# Mutations in a minibinder directed at a DUF1488 family protein

Target, a DUF1488 family protein from Notoacmeibacter: MTVAGQADELLLTETSEGFIFRMEEGGHRMMVTIAWDALITLGAPMDPDRQRQFVRRRIPAFKMIARAPEFKNDRLRGRLRLSRRHMIALADSYD

Starting design, a 92-residue minibinder: MTIREKLKALREALEKLLRKLGKPEIRESIDKVDELAKHLENYSPKEMIKILDGIMDYSNKLMETAPRPLKQIIMIVMKIIAKLYRRAKRLM

This is the structural model for those sequences.
Amino acid sequence: MTVAGQADELLLTETSEGFIFRMEEGGHRMMVTIAWDALITLGAPMDPDRQRQFVRRRIPAFKMIARAPEFKNDRLRGRLRLSRRHMIALADSYD
Amino acid sequence: MTIREKLKALREALEKLLRKLGKPEIRESIDKVDELAKHLENYSPKEMIKILDGIMDYSNKLMETAPRPLKQIIMIVMKIIAKLYRRAKRLM
């Protein structure tokens, strides 16, 4: 059990579906999954350690996306999956 | 690399994956890449993206169950598709 806020940002877990972190929004806890297609489309490196660092640096941006109105039902469910379609940076998927 | 060269690289990565997994969906993906490469001038960027989306969706599904060595091949497939997305978007 982590305290709300910064502790949740530090707990980043690789799973079969991608990377997962937890966040709070409006008093509700939520698990956010960053799917593999989203990561690769954003330009994440292939090396596992560098992938983790790549994701960690972008957690604030992922949190901002997760707060968007279109994800209200996902937030009520406590689970959100971000895929390539949700990434602003599809045009930045390379390089 | 040209779009046609990237499609060839995609095909080669998919063939490596097919040899390891033998799944018919991978063969179907190869056939789609071959059709796209053979008749590239007949496809709009939007149509190209739609074909690539199907392959990306399947690749994402494969990541859920693949052993670690195969995950790296799948990620190469996904990376080539992402580069093709960028090229297709520039043509729009």

The site combined hydrophobic target residues (W36, I40 and M46) with charged ones (E17, D37 and R84), and the binder faced it with helices 3 and 4. All structures and effects on binding described here were inferred by computation, and none was observed experimentally. Each step mutated the parent, meaning the best design up to that point, and was judged against it.

## Step 1: R to K at position 11 and K to R at position 89

The predicted consequence of these two mutations was weakened binding. Neither R11 in binder helix 1 nor K89 in helix 4 had held a steady contact with the target, and the variant could not be placed reliably. Both exchanges conserved charge, and the contacts offered no explanation. The parent was retained.

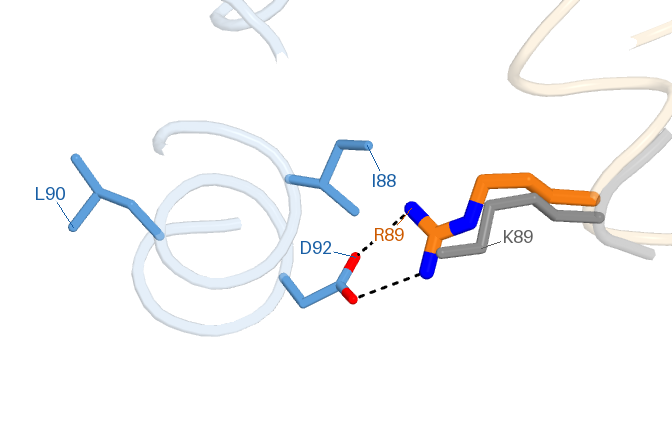
K to R at binder position 89 near target I88, L90 and D92, with the old side chain gray, the new one orange and target residues blue. Each close-up shows one of several predicted models, with close polar atoms joined by dashes; the text counts only contacts that most of the models share.

## Step 2: D to E at position 53 and K to R at position 89

Swapping in glutamate at 53 and arginine at 89 left a much weaker predicted binder, which was discarded. Binder D53, in helix 3, had engaged target R84 through packing, a salt bridge and a backbone hydrogen bond. The variant's binding mode was uncertain. A longer acid may have fitted R84 poorly, although its effect was not isolated.

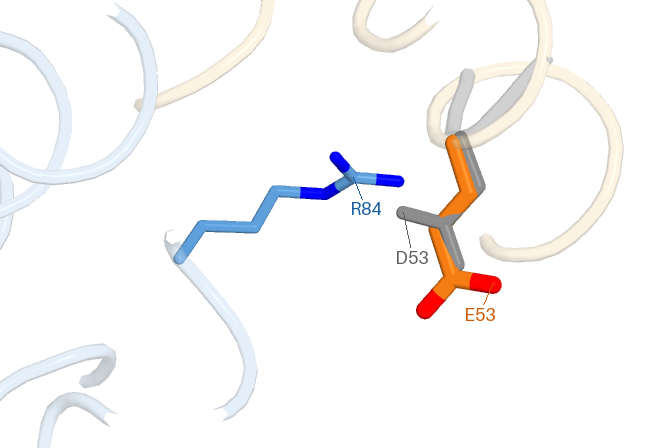
D to E at binder position 53 beside target R84, with the variant laid onto the parent's pose.

## Step 3: Q to I at position 72 and K to R at position 79

When these helix 4 mutations were introduced, the computed verdict was improvement, and the variant became the parent. Binder Q72 had grazed target M46, whereas I72 made no steady contact. Binder K79 had only brushed target I40 and M46, but R79 packed against both. Binder N60 also gained a further hydrogen bond to target D37. Arginine's broad, flat end may have covered the hydrophobic patch better, though the two mutations shared the credit.

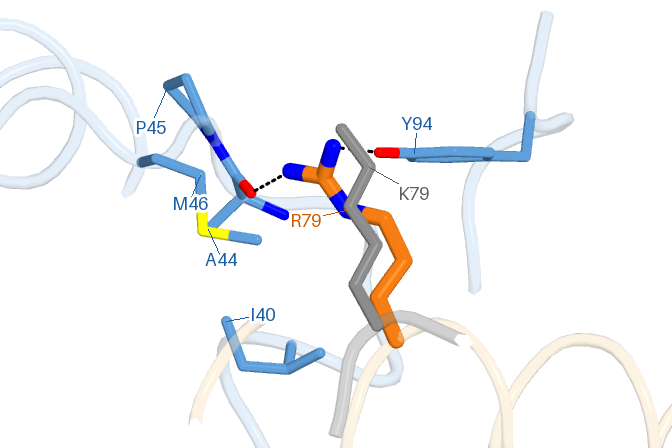
K to R at binder position 79, with target I40, A44, P45 and M46.

## Step 4: K to R at position 8

Predicted binding strength with arginine at 8 seemed level with the parent's. Neither side chain at this helix 1 position touched the target steadily, consistent with a neutral exchange away from the interface. The mutation was not kept.

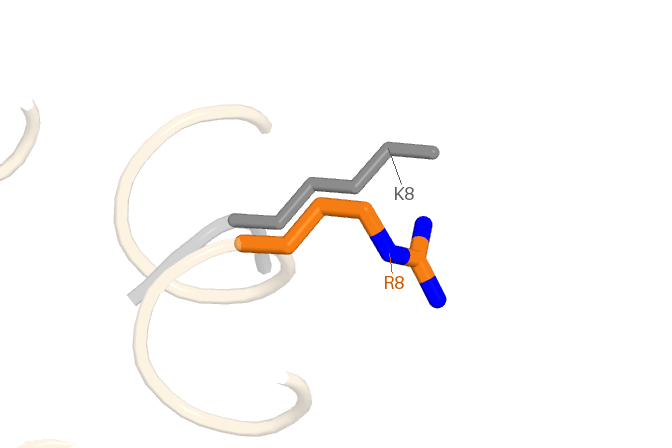
K to R at binder position 8, with no target residue close enough to be drawn.

## Step 5: E to K at position 64

The modelled consequence of lysine at 64 was weakened binding, so the parent stood. Binder E64, in helix 3, had packed on target S16 while lying close to the like charge of target E17. Reversing the charge might have relieved a repulsion, but K64 merely packed on E17 without forming a salt bridge. The lost S16 contact may have outweighed any electrostatic benefit.

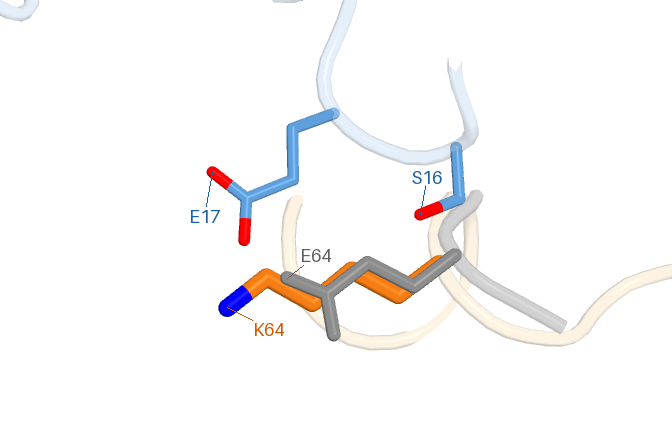
E to K at binder position 64, beside target S16 and E17.

## Step 6: E to K at position 64 and M to Y at position 75

Swapping in lysine at 64 and tyrosine at 75 produced a far weaker predicted binder, which was rejected. Binder E64 had rested on target S16, and binder M75, in helix 4, on target I40 and M46. No dependable arrangement emerged for the variant. Because the loss exceeded that from lysine alone, the tyrosine probably added to it, perhaps because a rigid ring could not fit where flexible methionine had.

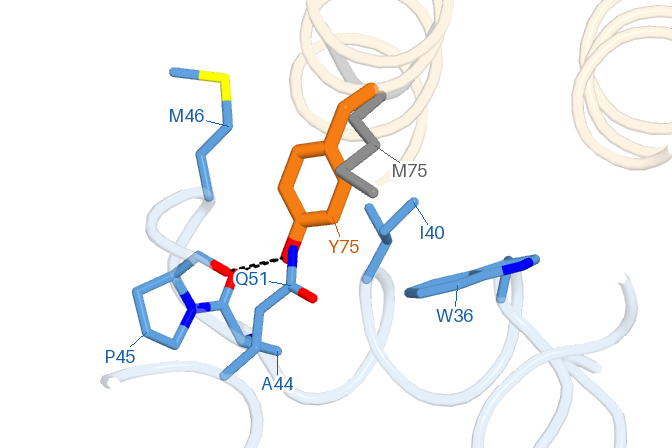
M to Y at binder position 75, among target W36, I40, M46 and Q51.

## Step 7: D to N at position 57 and R to A at position 86

With asparagine at 57 and alanine at 86, the computed verdict was severe impairment, and neither was kept. Binder D57, in helix 3, had formed a salt bridge with target R84, while binder R86, in helix 4, had lightly touched target A91, D92 and Y94. The variant's position on the target was unresolved. Each mutation removed a charge complementary to the nearby surface, so either could have been responsible.

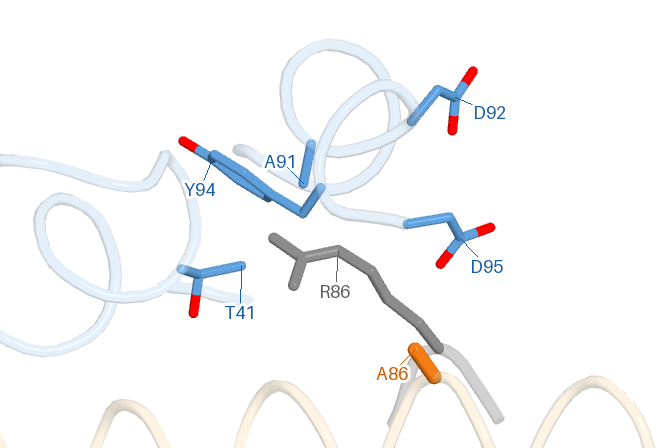
R to A at binder position 86, near target T41, A91, D92, Y94 and D95.

## Step 8: D to L at position 57 and R to Y at position 86

Predicted binding with leucine at 57 and tyrosine at 86 seemed far weaker than for the parent, which remained in place. Again, no trustworthy complex was obtained. Leucine could not reproduce the salt bridge to target R84, and tyrosine offered bulk without positive charge near target D92. Together with step 7, this suggested that at least one of the original charges mattered.

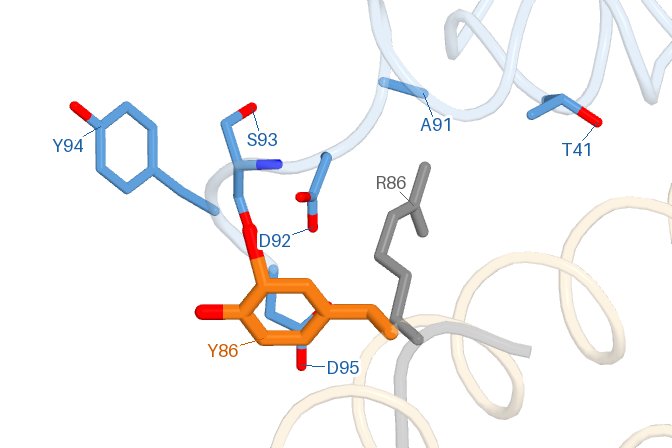
R to Y at binder position 86, near target T41, A91, D92, Y94 and D95.

## Step 9: S to H at position 59 and M to Q at position 75

The expected consequence of this pair was roughly preserved binding, and it was not adopted. Binder position 59, in helix 3, made no steady contact with either side chain. Binder Q75 kept methionine's packing on target I40 and M46 and added a hydrogen bond to target Q51, suggesting that a slender polar residue could fit there.

Elsewhere, binder E64 gained packing on target E17, but binder N60 lost a hydrogen bond to target D37, and binder Y85 lost its hold on target R84. Gains and losses may have cancelled.

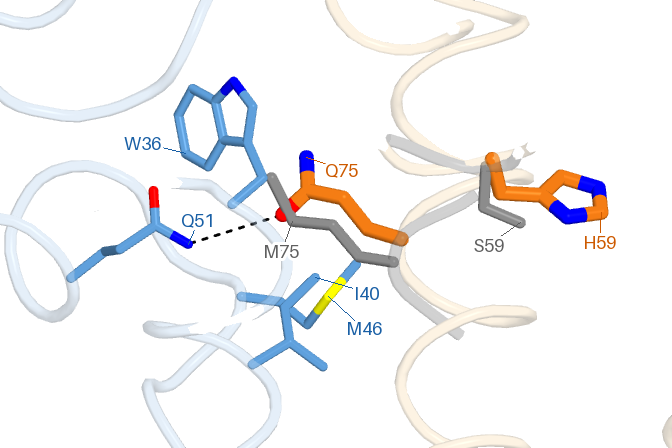
M to Q at binder position 75 and S to H at position 59, with target W36, I40, M46 and Q51.

## Step 10: M to N at position 78 and R to Y at position 86

Swapping in asparagine at 78 and tyrosine at 86 left a much poorer predicted binder, and the parent was kept. Binder M78, in helix 4, had packed on target W36, D37 and I40, and the variant had no well-defined placement. A short polar residue would plausibly cover that largely hydrophobic surface badly, but the simultaneous loss of binder R86 near target D92 prevented attribution.

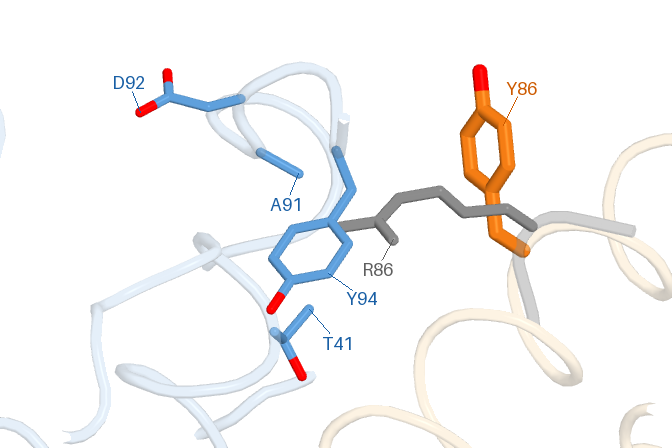
R to Y at binder position 86 near target T41, A91, D92 and Y94, with the variant laid onto the parent's pose.

## Step 11: R to S at position 79 and R to A at position 86

When both arginines were shortened, the computed verdict was strong impairment, and the variant was dropped. Binder R79 had lain against target I40 and M46, and binder R86 had skimmed the region around target D92. Serine and alanine probably lacked the reach for these contacts, although the variant's orientation was too uncertain to show this.

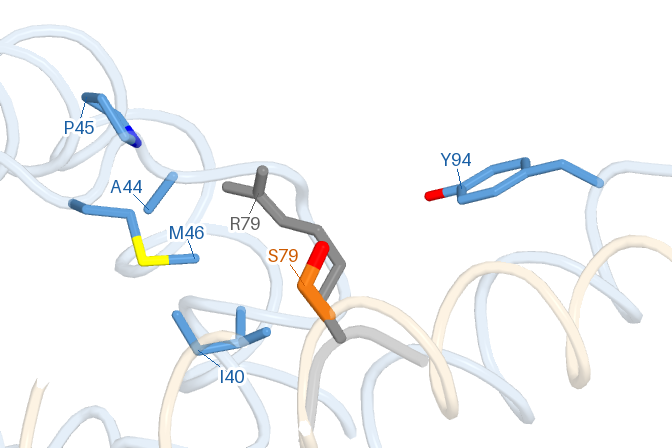
R to S at binder position 79, with target I40, A44, P45 and M46.

## Step 12: N to M at position 60 and R to H at position 68

Modelled binding strength with methionine at 60 and histidine at 68 seemed far below the parent's, and both were discarded. Binder N60, in helix 3, had packed on target D37 and hydrogen-bonded to it, including through D37's backbone. Binder R68, in helix 4, had formed a salt bridge with target E14. Methionine's side chain cannot donate hydrogen bonds, and histidine is shorter and mostly neutral, so either could explain why no convincing complex emerged.

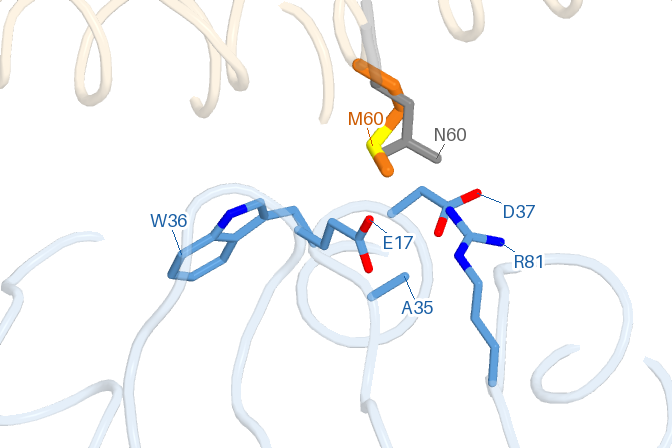
N to M at binder position 60, near target E17, W36, D37 and R81.

## Step 13: M to L at position 63

The predicted consequence of leucine at 63 was greatly weakened binding, so methionine was retained. Binder M63, in helix 3, had packed on target W36, whereas the variant could not be positioned with confidence. Hydrophobicity alone was apparently insufficient. Methionine's longer, unbranched chain and polarizable sulfur may have suited the tryptophan ring better.

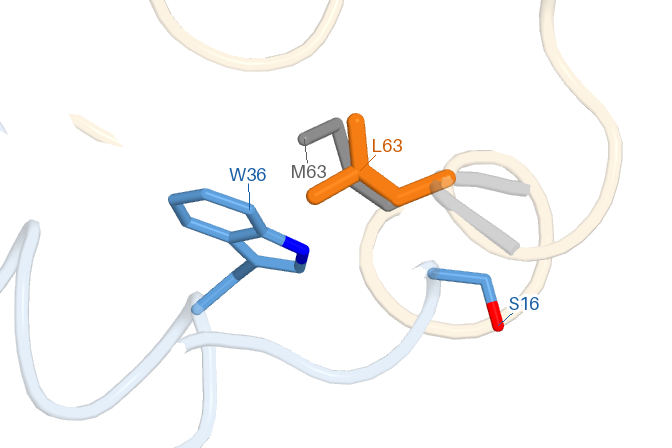
M to L at binder position 63, beside target S16 and W36.

## Step 14: M to F at position 56 and K to P at position 83

Swapping in phenylalanine at 56 and proline at 83 gave a much stronger predicted binder, which became the parent. Binder F56, in helix 3, packed on target D37 and R84 as methionine had, and its ring may have offered the arginine a broader surface. Neither lysine nor proline at 83 contacted the target steadily.

Binder Y85 lost its hydrogen bond to target R84 but gained packing on target I88, and binder R90 formed a salt bridge with target D92. Proline often bends helices and may have repositioned the end of helix 4, but neither mutation was tested alone.

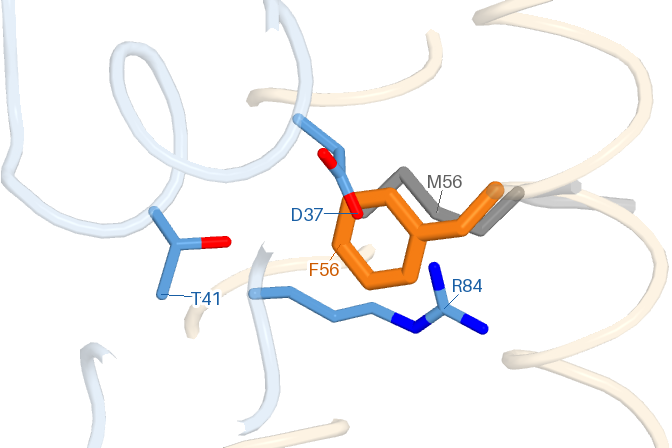
M to F at binder position 56, with target D37, T41 and R84.

## Step 15: K to R at position 89

When arginine alone was introduced at 89, the computed verdict was improvement, and it was carried forward. Binder K89 by now packed on target I88. Arginine kept that contact, while binder R86 gained a hydrogen bond to the backbone of target A91, possibly through better seating of helix 4. In steps 1 and 2 the same mutation had accompanied losses, but with other mutations present and in a parent where position 89 had no steady contact.

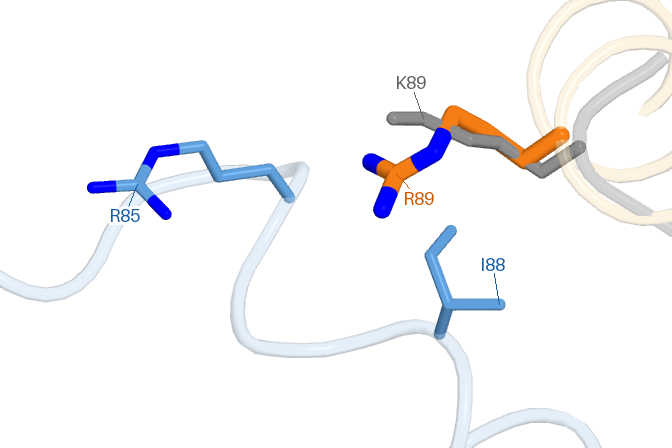
K to R at binder position 89, beside target R85 and I88.

## Step 16: F to R at position 56 and M to L at position 78

Predicted binding with arginine at 56 and leucine at 78 seemed far weaker than for the parent, which was kept. Binder F56 had packed on target D37 and R84, and binder M78 on target W36, D37 and I40. The variant found no reliable fit. The new arginine may have repelled R84, or branched leucine may have matched the surface poorly.

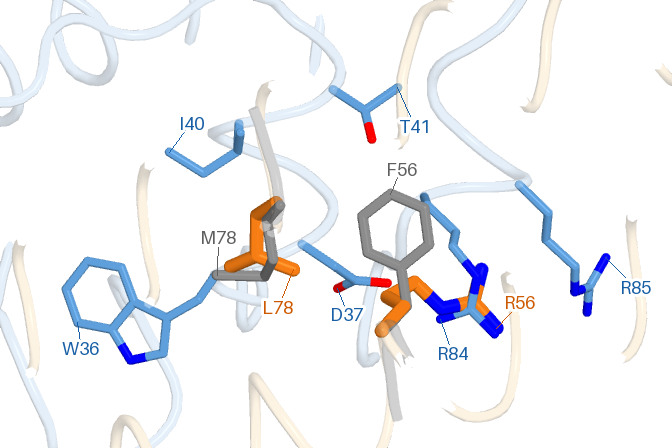
M to L at binder position 78 and F to R at position 56, laid onto the parent's pose near target W36, D37, I40 and R84.

## Step 17: R to G at position 89

The modelled consequence of glycine at 89 was sharply weakened binding, and it was rejected. Binder R89 had packed on target I88, and without it the binding geometry became uncertain. Glycine has no side chain to supply that packing and may also have loosened the end of helix 4.

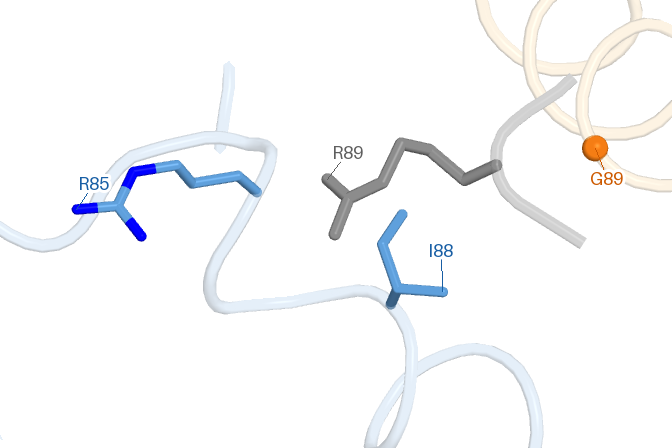
R to G at binder position 89 near target R85 and I88, with the variant laid onto the parent's pose.

## Step 18: R to E at position 89 and R to D at position 90

Swapping in these two acids left a far weaker predicted binder, and the parent stood. Binder R89 had rested on target I88, and binder R90 had formed a salt bridge with target D92. No credible placement was found for the variant. The double charge reversal probably turned attraction to the target's acidic C-terminus into repulsion.

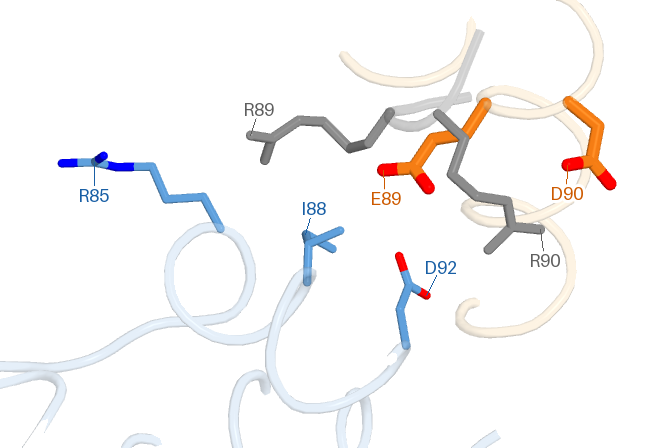
R to E at binder position 89 and R to D at position 90, laid onto the parent's pose near target R85, I88 and D92.

## Step 19: Y to W at position 85 and R to S at position 86

With tryptophan at 85 and serine at 86, the computed verdict was severe impairment, and neither was retained. Binder W85 kept tyrosine's packing on target R84 and I88 and also reached target R85. Binder R86 had packed on target T41 and A91, hydrogen-bonded to the A91 backbone and formed salt bridges with target D92 and D95, whereas serine only grazed T41. Binder D53 also stopped packing on target R84. Losing the arginine's network was the likelier cause, although tryptophan may have contributed.

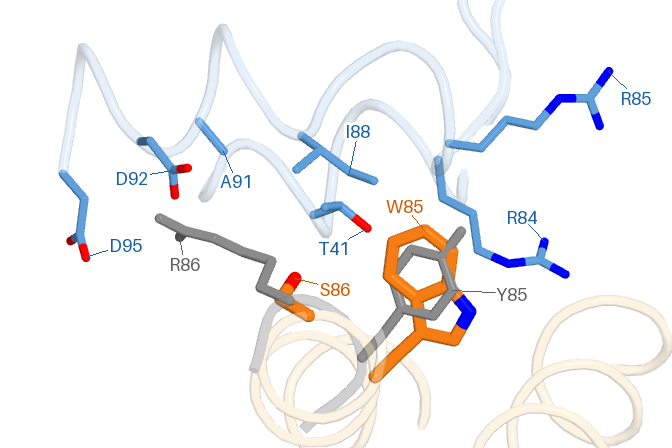
Y to W at binder position 85 and R to S at position 86, with target T41, R84, R85, I88, A91, D92 and D95.

## The resulting design

The best design came from step 15: MTIREKLKALREALEKLLRKLGKPEIRESIDKVDELAKHLENYSPKEMIKILDGIFDYSNKLMETAPRPLKIIIMIVMRIIAPLYRRARRLM

It carried M to F at position 56, Q to I at position 72, K to R at positions 79 and 89, and K to P at position 83. Its interface was modelled with confidence, and it was predicted to bind far better than the starting design.

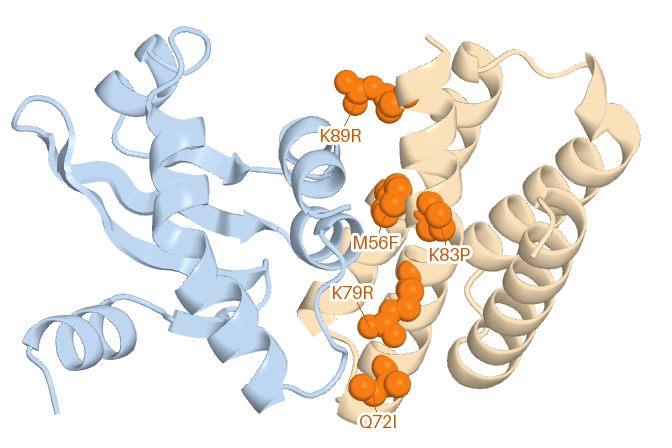
The whole final complex, with the target pale blue, the binder pale orange and side chains that differ from the start shown as orange spheres.

## What the predictions favored for this target

Over target W36, I40 and M46, the predictions favored long, flexible binder side chains: methionine at 63, 75 and 78, and arginine at 79. Glutamine appeared tolerable at 75. Around target D37 and R84, the preferred design used aspartates at 53 and 57, asparagine at 60 as a hydrogen-bonding partner, and aromatic packing from F56 and Y85. Binder R86 and R90 met the acidic C-terminus, R89 covered target I88, and R68 paired with target E14.

The clearest mutations to avoid, each tested alone, were leucine at 63, lysine at 64 and glycine at 89. Paired mutations also argued, less conclusively, against a bulky ring at 75, shorter side chains at 78 and 79, acids at 89 and 90, and replacing the polar partners at 53, 57, 60, 68 or 86. Overall, the predictions favored a closely fitted hydrophobic center flanked by complementary charges.